Student: How can a nanobody grip a surface where greasy side chains sit among polar groups and positively charged arginines? The site is on interleukin-1 family member 10 from Cynocephalidae.

The target sequence is: MCSLPMARYYIIKDADQKAVYVRDSQLLVGDPEADNCCAEKICVLPNRGLDRTKVPILLGIQGGSRCLACVETGEGPSLQLEDVCIEDLYKGGEQATRFTFFQSSLGSAFRLEAAAWPGWFLCGPAKPQQPVRLTEESEPSARTKFYFEQSR

The starting nanobody is: QVQLVESGGGLVQAGGSLRLSCAASGLTISNYAMGWFRQAPGKEREFVAAIYWDGSTLYADSVKGRFTISRDNSKNTQYLQMNSLKPEDTAVYYCAAARSLLIEEPDGIDYWGQGTQVTVSS

Tutor: It has to cover the nonpolar parts without stranding polar groups away from water. Every structure and binding outcome here is computed rather than measured. Numbering runs sequentially along each chain, with no antibody scheme. Each mutant is made from, and compared with, the best design so far, the incumbent.

Student: Is binding lost with p.Ser56Gly and p.Ser100Tyr?

Tutor: Yes, predicted binding declines. Ser56 in CDR2 grazes target Gln150, while Ser100 in CDR3 brushes target Val55 and Gln103. The mutant cannot be placed reliably. Glycine's flexibility or tyrosine's bulk could be responsible, and neither edit is kept.

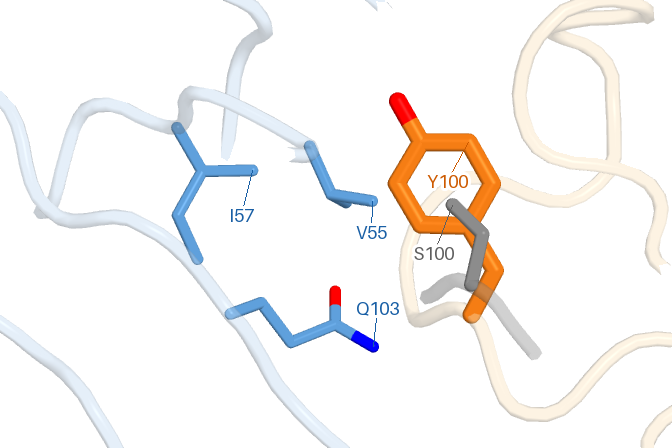
The p.Ser100Tyr edit, with the old side chain gray, the new one orange, and target Val55, Ile57 and Gln103 blue. Throughout, dashed lines are the polar contacts of just the one model drawn; a bond that most other predictions lack is treated as absent in the text.

Student: Are p.Trp53Pro and p.Ile109Val bad news for binding?

Tutor: Yes, the prediction is worse, and the starting design stays. Trp53 in CDR2 rests against target Phe110, whereas Ile109 in CDR3 has no stable contact. No dependable pose emerges. Losing the aromatic packing is a plausible cause, though this pair cannot separate the edits.

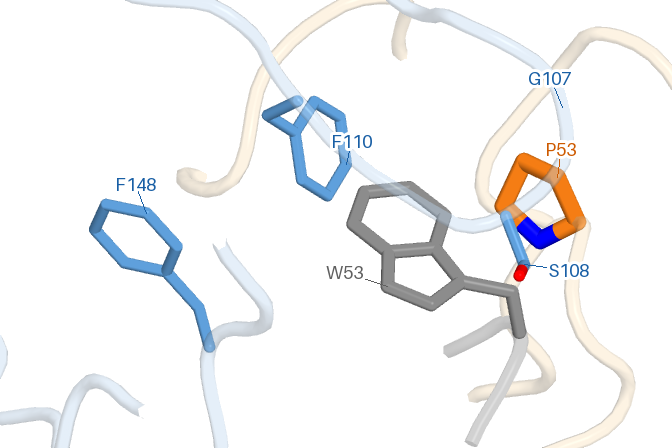
The p.Trp53Pro edit with target Gly107, Ser108, Phe110 and Phe148.

Student: What is the expected outcome of p.Ile29Phe with p.Tyr52Leu?

Tutor: Probably improved binding, and this becomes the incumbent. Position 29 in CDR1 makes no consistent contact before or after. In CDR2, Tyr52 only skims target Arg8, Tyr10 and Gln150, but Leu52 settles against Gln150. Binder Trp53 gains a hydrogen bond to the target's Phe148 backbone, and binder Leu102 now meets target Val55. The smaller leucine may let the loop seat better, but either edit could contribute.

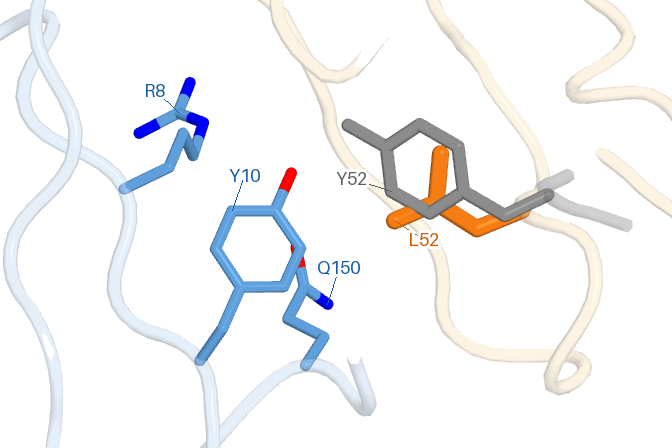
The p.Tyr52Leu edit with target Arg8, Tyr10 and Gln150.

Student: Should I expect p.Ser56Leu and p.Leu101Val to leave binding intact, or change it?

Tutor: Expect a change for the worse, so the incumbent stands. Ser56 now hydrogen-bonds to target Gln150, and Leu101 in CDR3 nestles among target Tyr10, Gln103, Phe110 and Phe148. The mutant has no trustworthy placement. A leucine side chain cannot replace serine's hydrogen bond, which may matter.

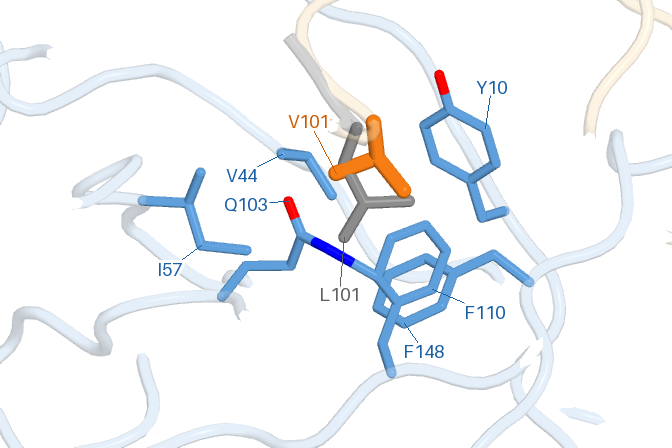
The p.Leu101Val edit with target Tyr10, Val44, Ile57, Gln103, Phe110 and Phe148.

Student: Is the mutant with p.Leu101Val and p.Asp107Glu expected to keep, gain or lose binding?

Tutor: It is likely to gain, and both edits carry forward. Val101 still lies against target Tyr10, Gln103 and Phe148, trades Phe110 for Ile57, and adds a backbone hydrogen bond to Tyr10. In CDR3, Asp107 merely leans on target Arg52, while Glu107 also forms a salt bridge, presumably through its longer reach. Neither edit earns sole credit, but valine's acceptance here points toward Leu56 as the previous mutant's problem.

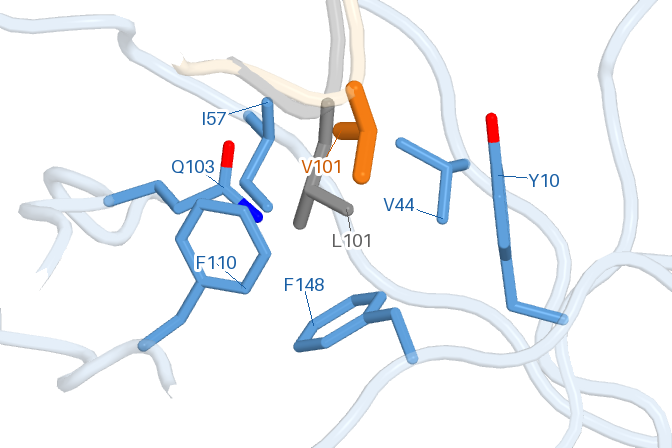
The p.Leu101Val edit among target Tyr10, Val44, Ile57, Gln103, Phe110 and Phe148.

Student: Is binding lost with p.Asp54Gly?

Tutor: Yes, predicted binding declines sharply. Asp54 in CDR2 hydrogen-bonds to the backbone of target Gln150, and glycine holds no lasting contact. Binder Trp53 also loses its bond to target Phe148, and binder Ser56 and Leu58 lose their packing against target Gln150 and Arg8, respectively. Aspartate seems to brace this whole stretch, and it stays.

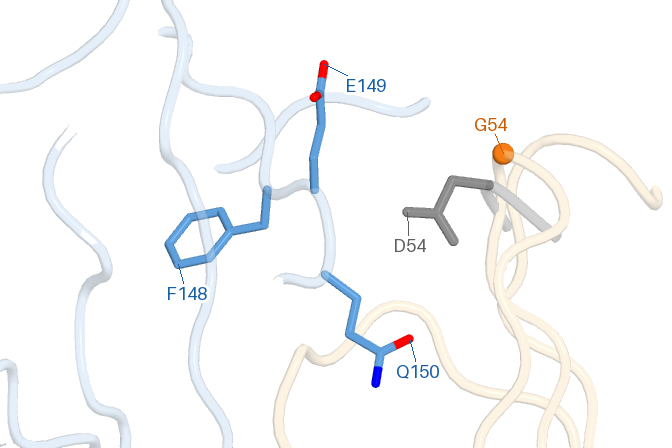
The p.Asp54Gly edit with target Phe148, Glu149 and Gln150.

Student: Is p.Ile109Val alone bad news for binding?

Tutor: No, it is predicted to be good news, and it joins the incumbent. Neither side chain steadily touches the target, so direct contacts do not explain this. Elsewhere, binder Arg99 gains a backbone hydrogen bond to target Gln103 and binder Val101 reaches target Phe110, although binder Leu58 leaves target Gln150. CDR3 may be settling differently.

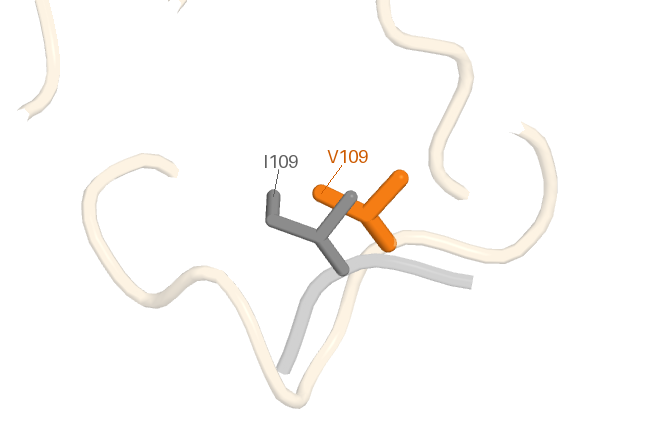
The p.Ile109Val edit, with no target residue near enough to draw.

Student: What is the expected outcome of p.Glu104Gln with p.Gly108Glu?

Tutor: Probably greatly diminished binding, so both CDR3 edits are dropped. Glu104's salt bridge with target Arg8 becomes a hydrogen bond and packing. Glu108 touches target Pro46 and pairs with Arg48, where glycine had no regular partner. But the pose shifts, and binder Leu52, Trp53 and Asp54 lose contacts with target Gln150 or Phe148. A new salt bridge need not mean a better interface.

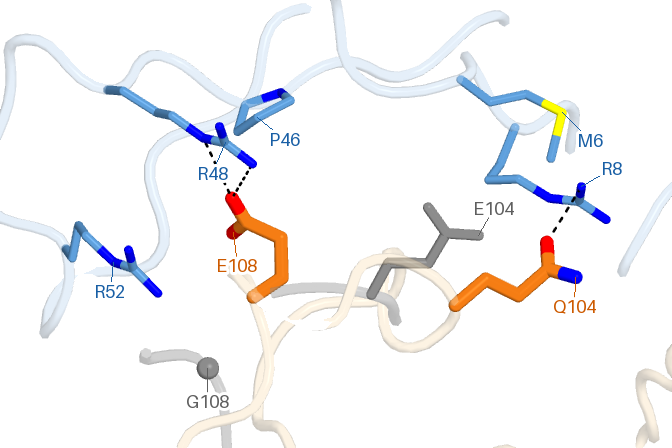
The p.Glu104Gln and p.Gly108Glu edits with target Met6, Arg8, Pro46, Arg48 and Arg52.

Student: Should I expect p.Glu105Leu to leave binding intact, or change it?

Tutor: Expect a change much for the worse. Glu105 in CDR3 forms a salt bridge with target Arg48, while leucine lies against target Pro46 instead. The same three CDR2 contacts disappear. Nonpolar packing apparently cannot replace this charge pair, and the glutamate stays.

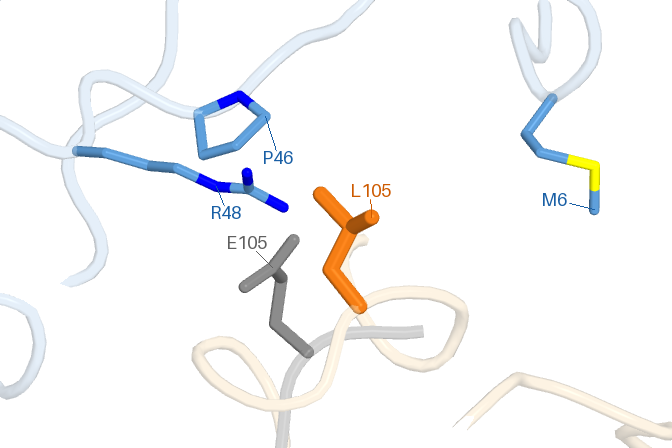
The p.Glu105Leu edit with target Met6, Pro46 and Arg48.

Student: Is p.Trp53Pro by itself expected to keep, gain or lose binding?

Tutor: It is likely to lose a great deal, and is discarded. Trp53 supplies packing against target Phe110 and a hydrogen bond to the Phe148 backbone. With proline, no credible complex emerges. Proline lacks both the aromatic ring and its hydrogen-bond donor, and may distort the loop. That probably explains its earlier poor showing alongside p.Ile109Val.

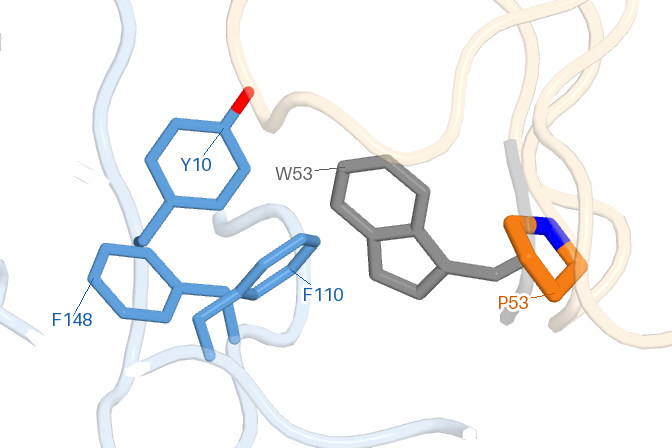
The p.Trp53Pro edit laid onto the earlier design's pose, with target Tyr10, Phe110 and Phe148.

Student: Is binding lost with p.Glu104Gln alone?

Tutor: Yes, computed binding falls steeply, so Glu104 remains. Glutamine still touches and hydrogen-bonds to target Arg8, but the salt bridge is gone. Binder Arg99 also loses hydrogen bonds to target Gln103, Gly107 and Ala109, while gaining one to Ser105. Since glutamine is about glutamate's size, the charge appears to be what matters.

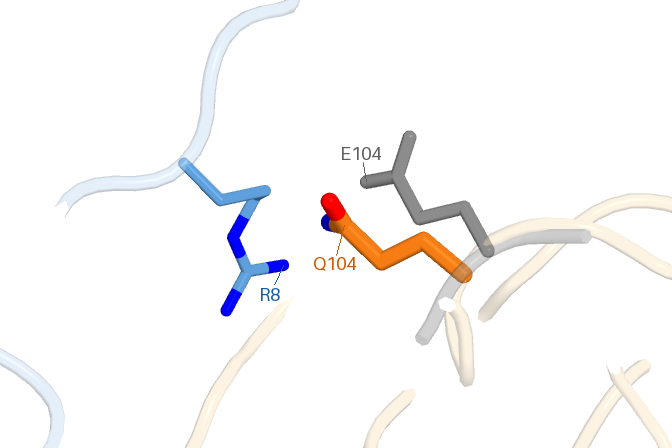
The p.Glu104Gln edit with target Arg8.

Student: Is p.Gly108Glu on its own bad news for binding?

Tutor: Yes, very bad news in the prediction, and it is left out. Gly108 has no persistent target contact, and the mutant's placement is uncertain, so contacts offer no explanation. The loop may need glycine's small size or backbone freedom.

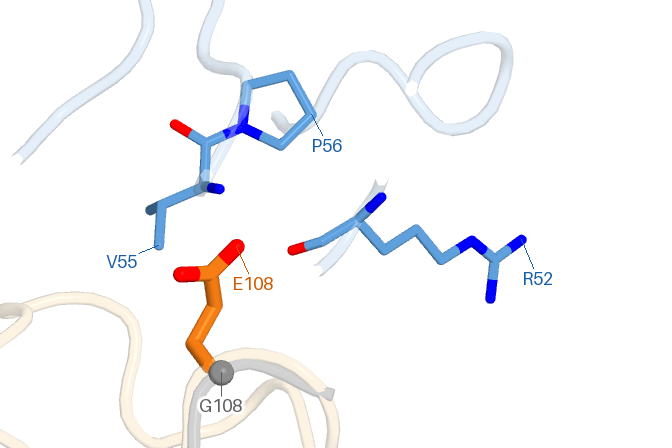
The p.Gly108Glu edit laid onto the earlier design's pose, with target Arg52, Val55 and Pro56.

Student: What is the expected outcome of p.Ser56Asn?

Tutor: Probably much weaker binding, so serine stays. Ser56 both touches and hydrogen-bonds to target Gln150, while asparagine keeps only the touch. Polarity alone seems insufficient, perhaps because the short hydroxyl fits a spacing that the longer amide cannot. The glycine and leucine tried earlier also lack that hydroxyl.

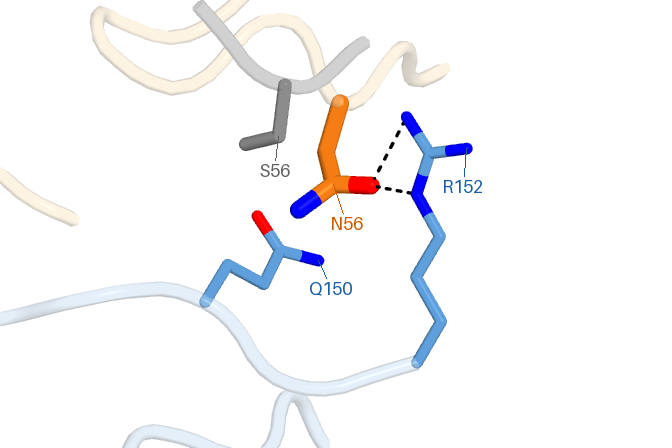
The p.Ser56Asn edit with target Gln150 and Arg152.

Student: Should I expect p.Ala33Asn to leave binding intact, or change it?

Tutor: Expect a large change for the worse, leaving the incumbent in place. Ala33 in CDR1 does not steadily engage the target, and the mutant finds no convincing pose. Contacts do not explain this, though a larger polar group might disturb the nanobody's own loop packing.

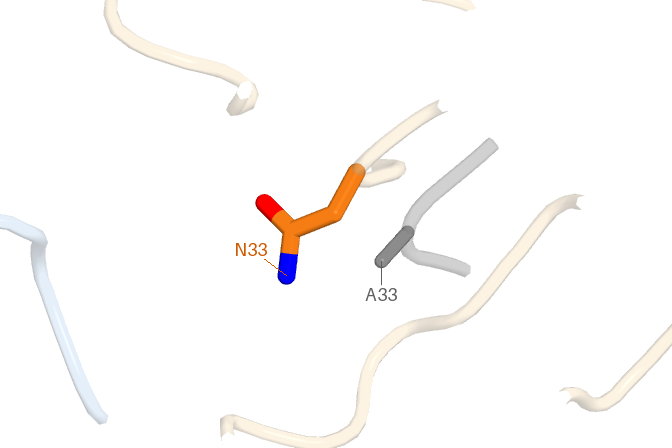
The p.Ala33Asn edit, with no target residue close enough to show.

Student: On the present incumbent, is p.Asp54Gly expected to keep, gain or lose binding?

Tutor: It is again likely to lose heavily, and is not kept. Asp54's hydrogen bond to the target's Gln150 backbone vanishes, with nothing steady in its place. So do the bonds from binder Trp53, Ser56 and Arg99 to target Phe148, Gln150 and Gln103, respectively. That supports a bracing role for aspartate.

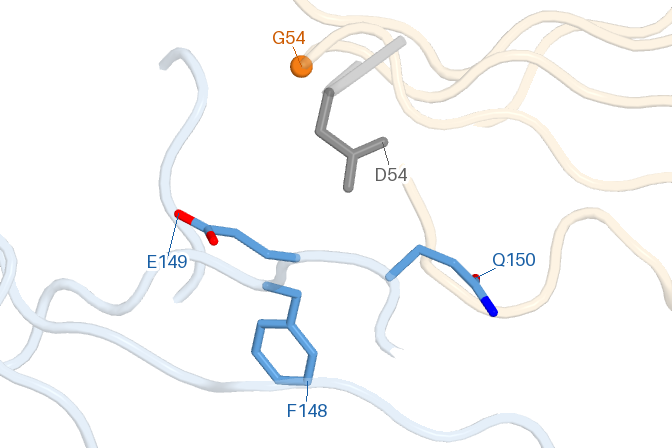
The p.Asp54Gly edit beside target Phe148, Glu149 and Gln150.

Student: Which design is best overall?

Tutor: The one carrying p.Ile29Phe, p.Tyr52Leu, p.Leu101Val, p.Asp107Glu and p.Ile109Val. Its predicted binding is far better than the starting design's, with moderate confidence in the modelled interface.

Its sequence is: QVQLVESGGGLVQAGGSLRLSCAASGLTFSNYAMGWFRQAPGKEREFVAAILWDGSTLYADSVKGRFTISRDNSKNTQYLQMNSLKPEDTAVYYCAAARSVLIEEPEGVDYWGQGTQVTVSS

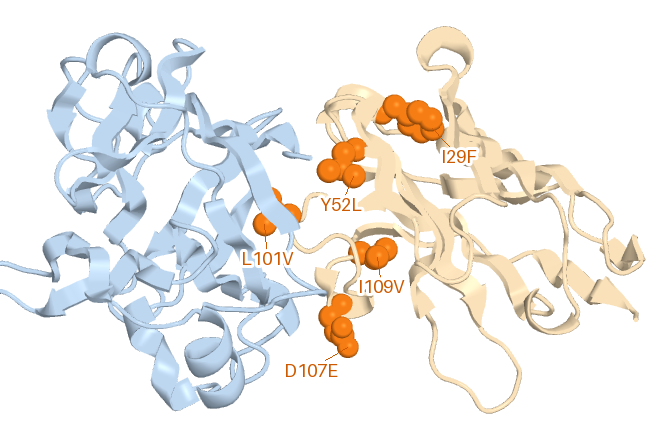
The whole final complex, with the target pale blue, the binder pale orange, and side chains that differ from the start as orange spheres.

Student: What does this target want from a binder?

Tutor: The predictions favor a CDR3 with a nonpolar core and acidic partners for the arginines. Binder Val101 and Leu102 cover the patch around target Tyr10, Val55, Ile57, Phe110 and Phe148, while binder Glu104, Glu105 and Glu107 pair with target Arg8, Arg48 and Arg52, respectively. Binder Arg99 adds hydrogen bonds to the target backbone.

In CDR2, they favor aromatic Trp53 against target Phe110, with binder Leu52 packing and Asp54 and Ser56 hydrogen-bonding at target Gln150. Away from direct contact, they favor small binder residues: Ala33, Gly108 and Val109. They argue against neutralizing binder Glu104 or Glu105, removing the CDR2 ring or hydrogen bonds, and enlarging Ala33 or Gly108.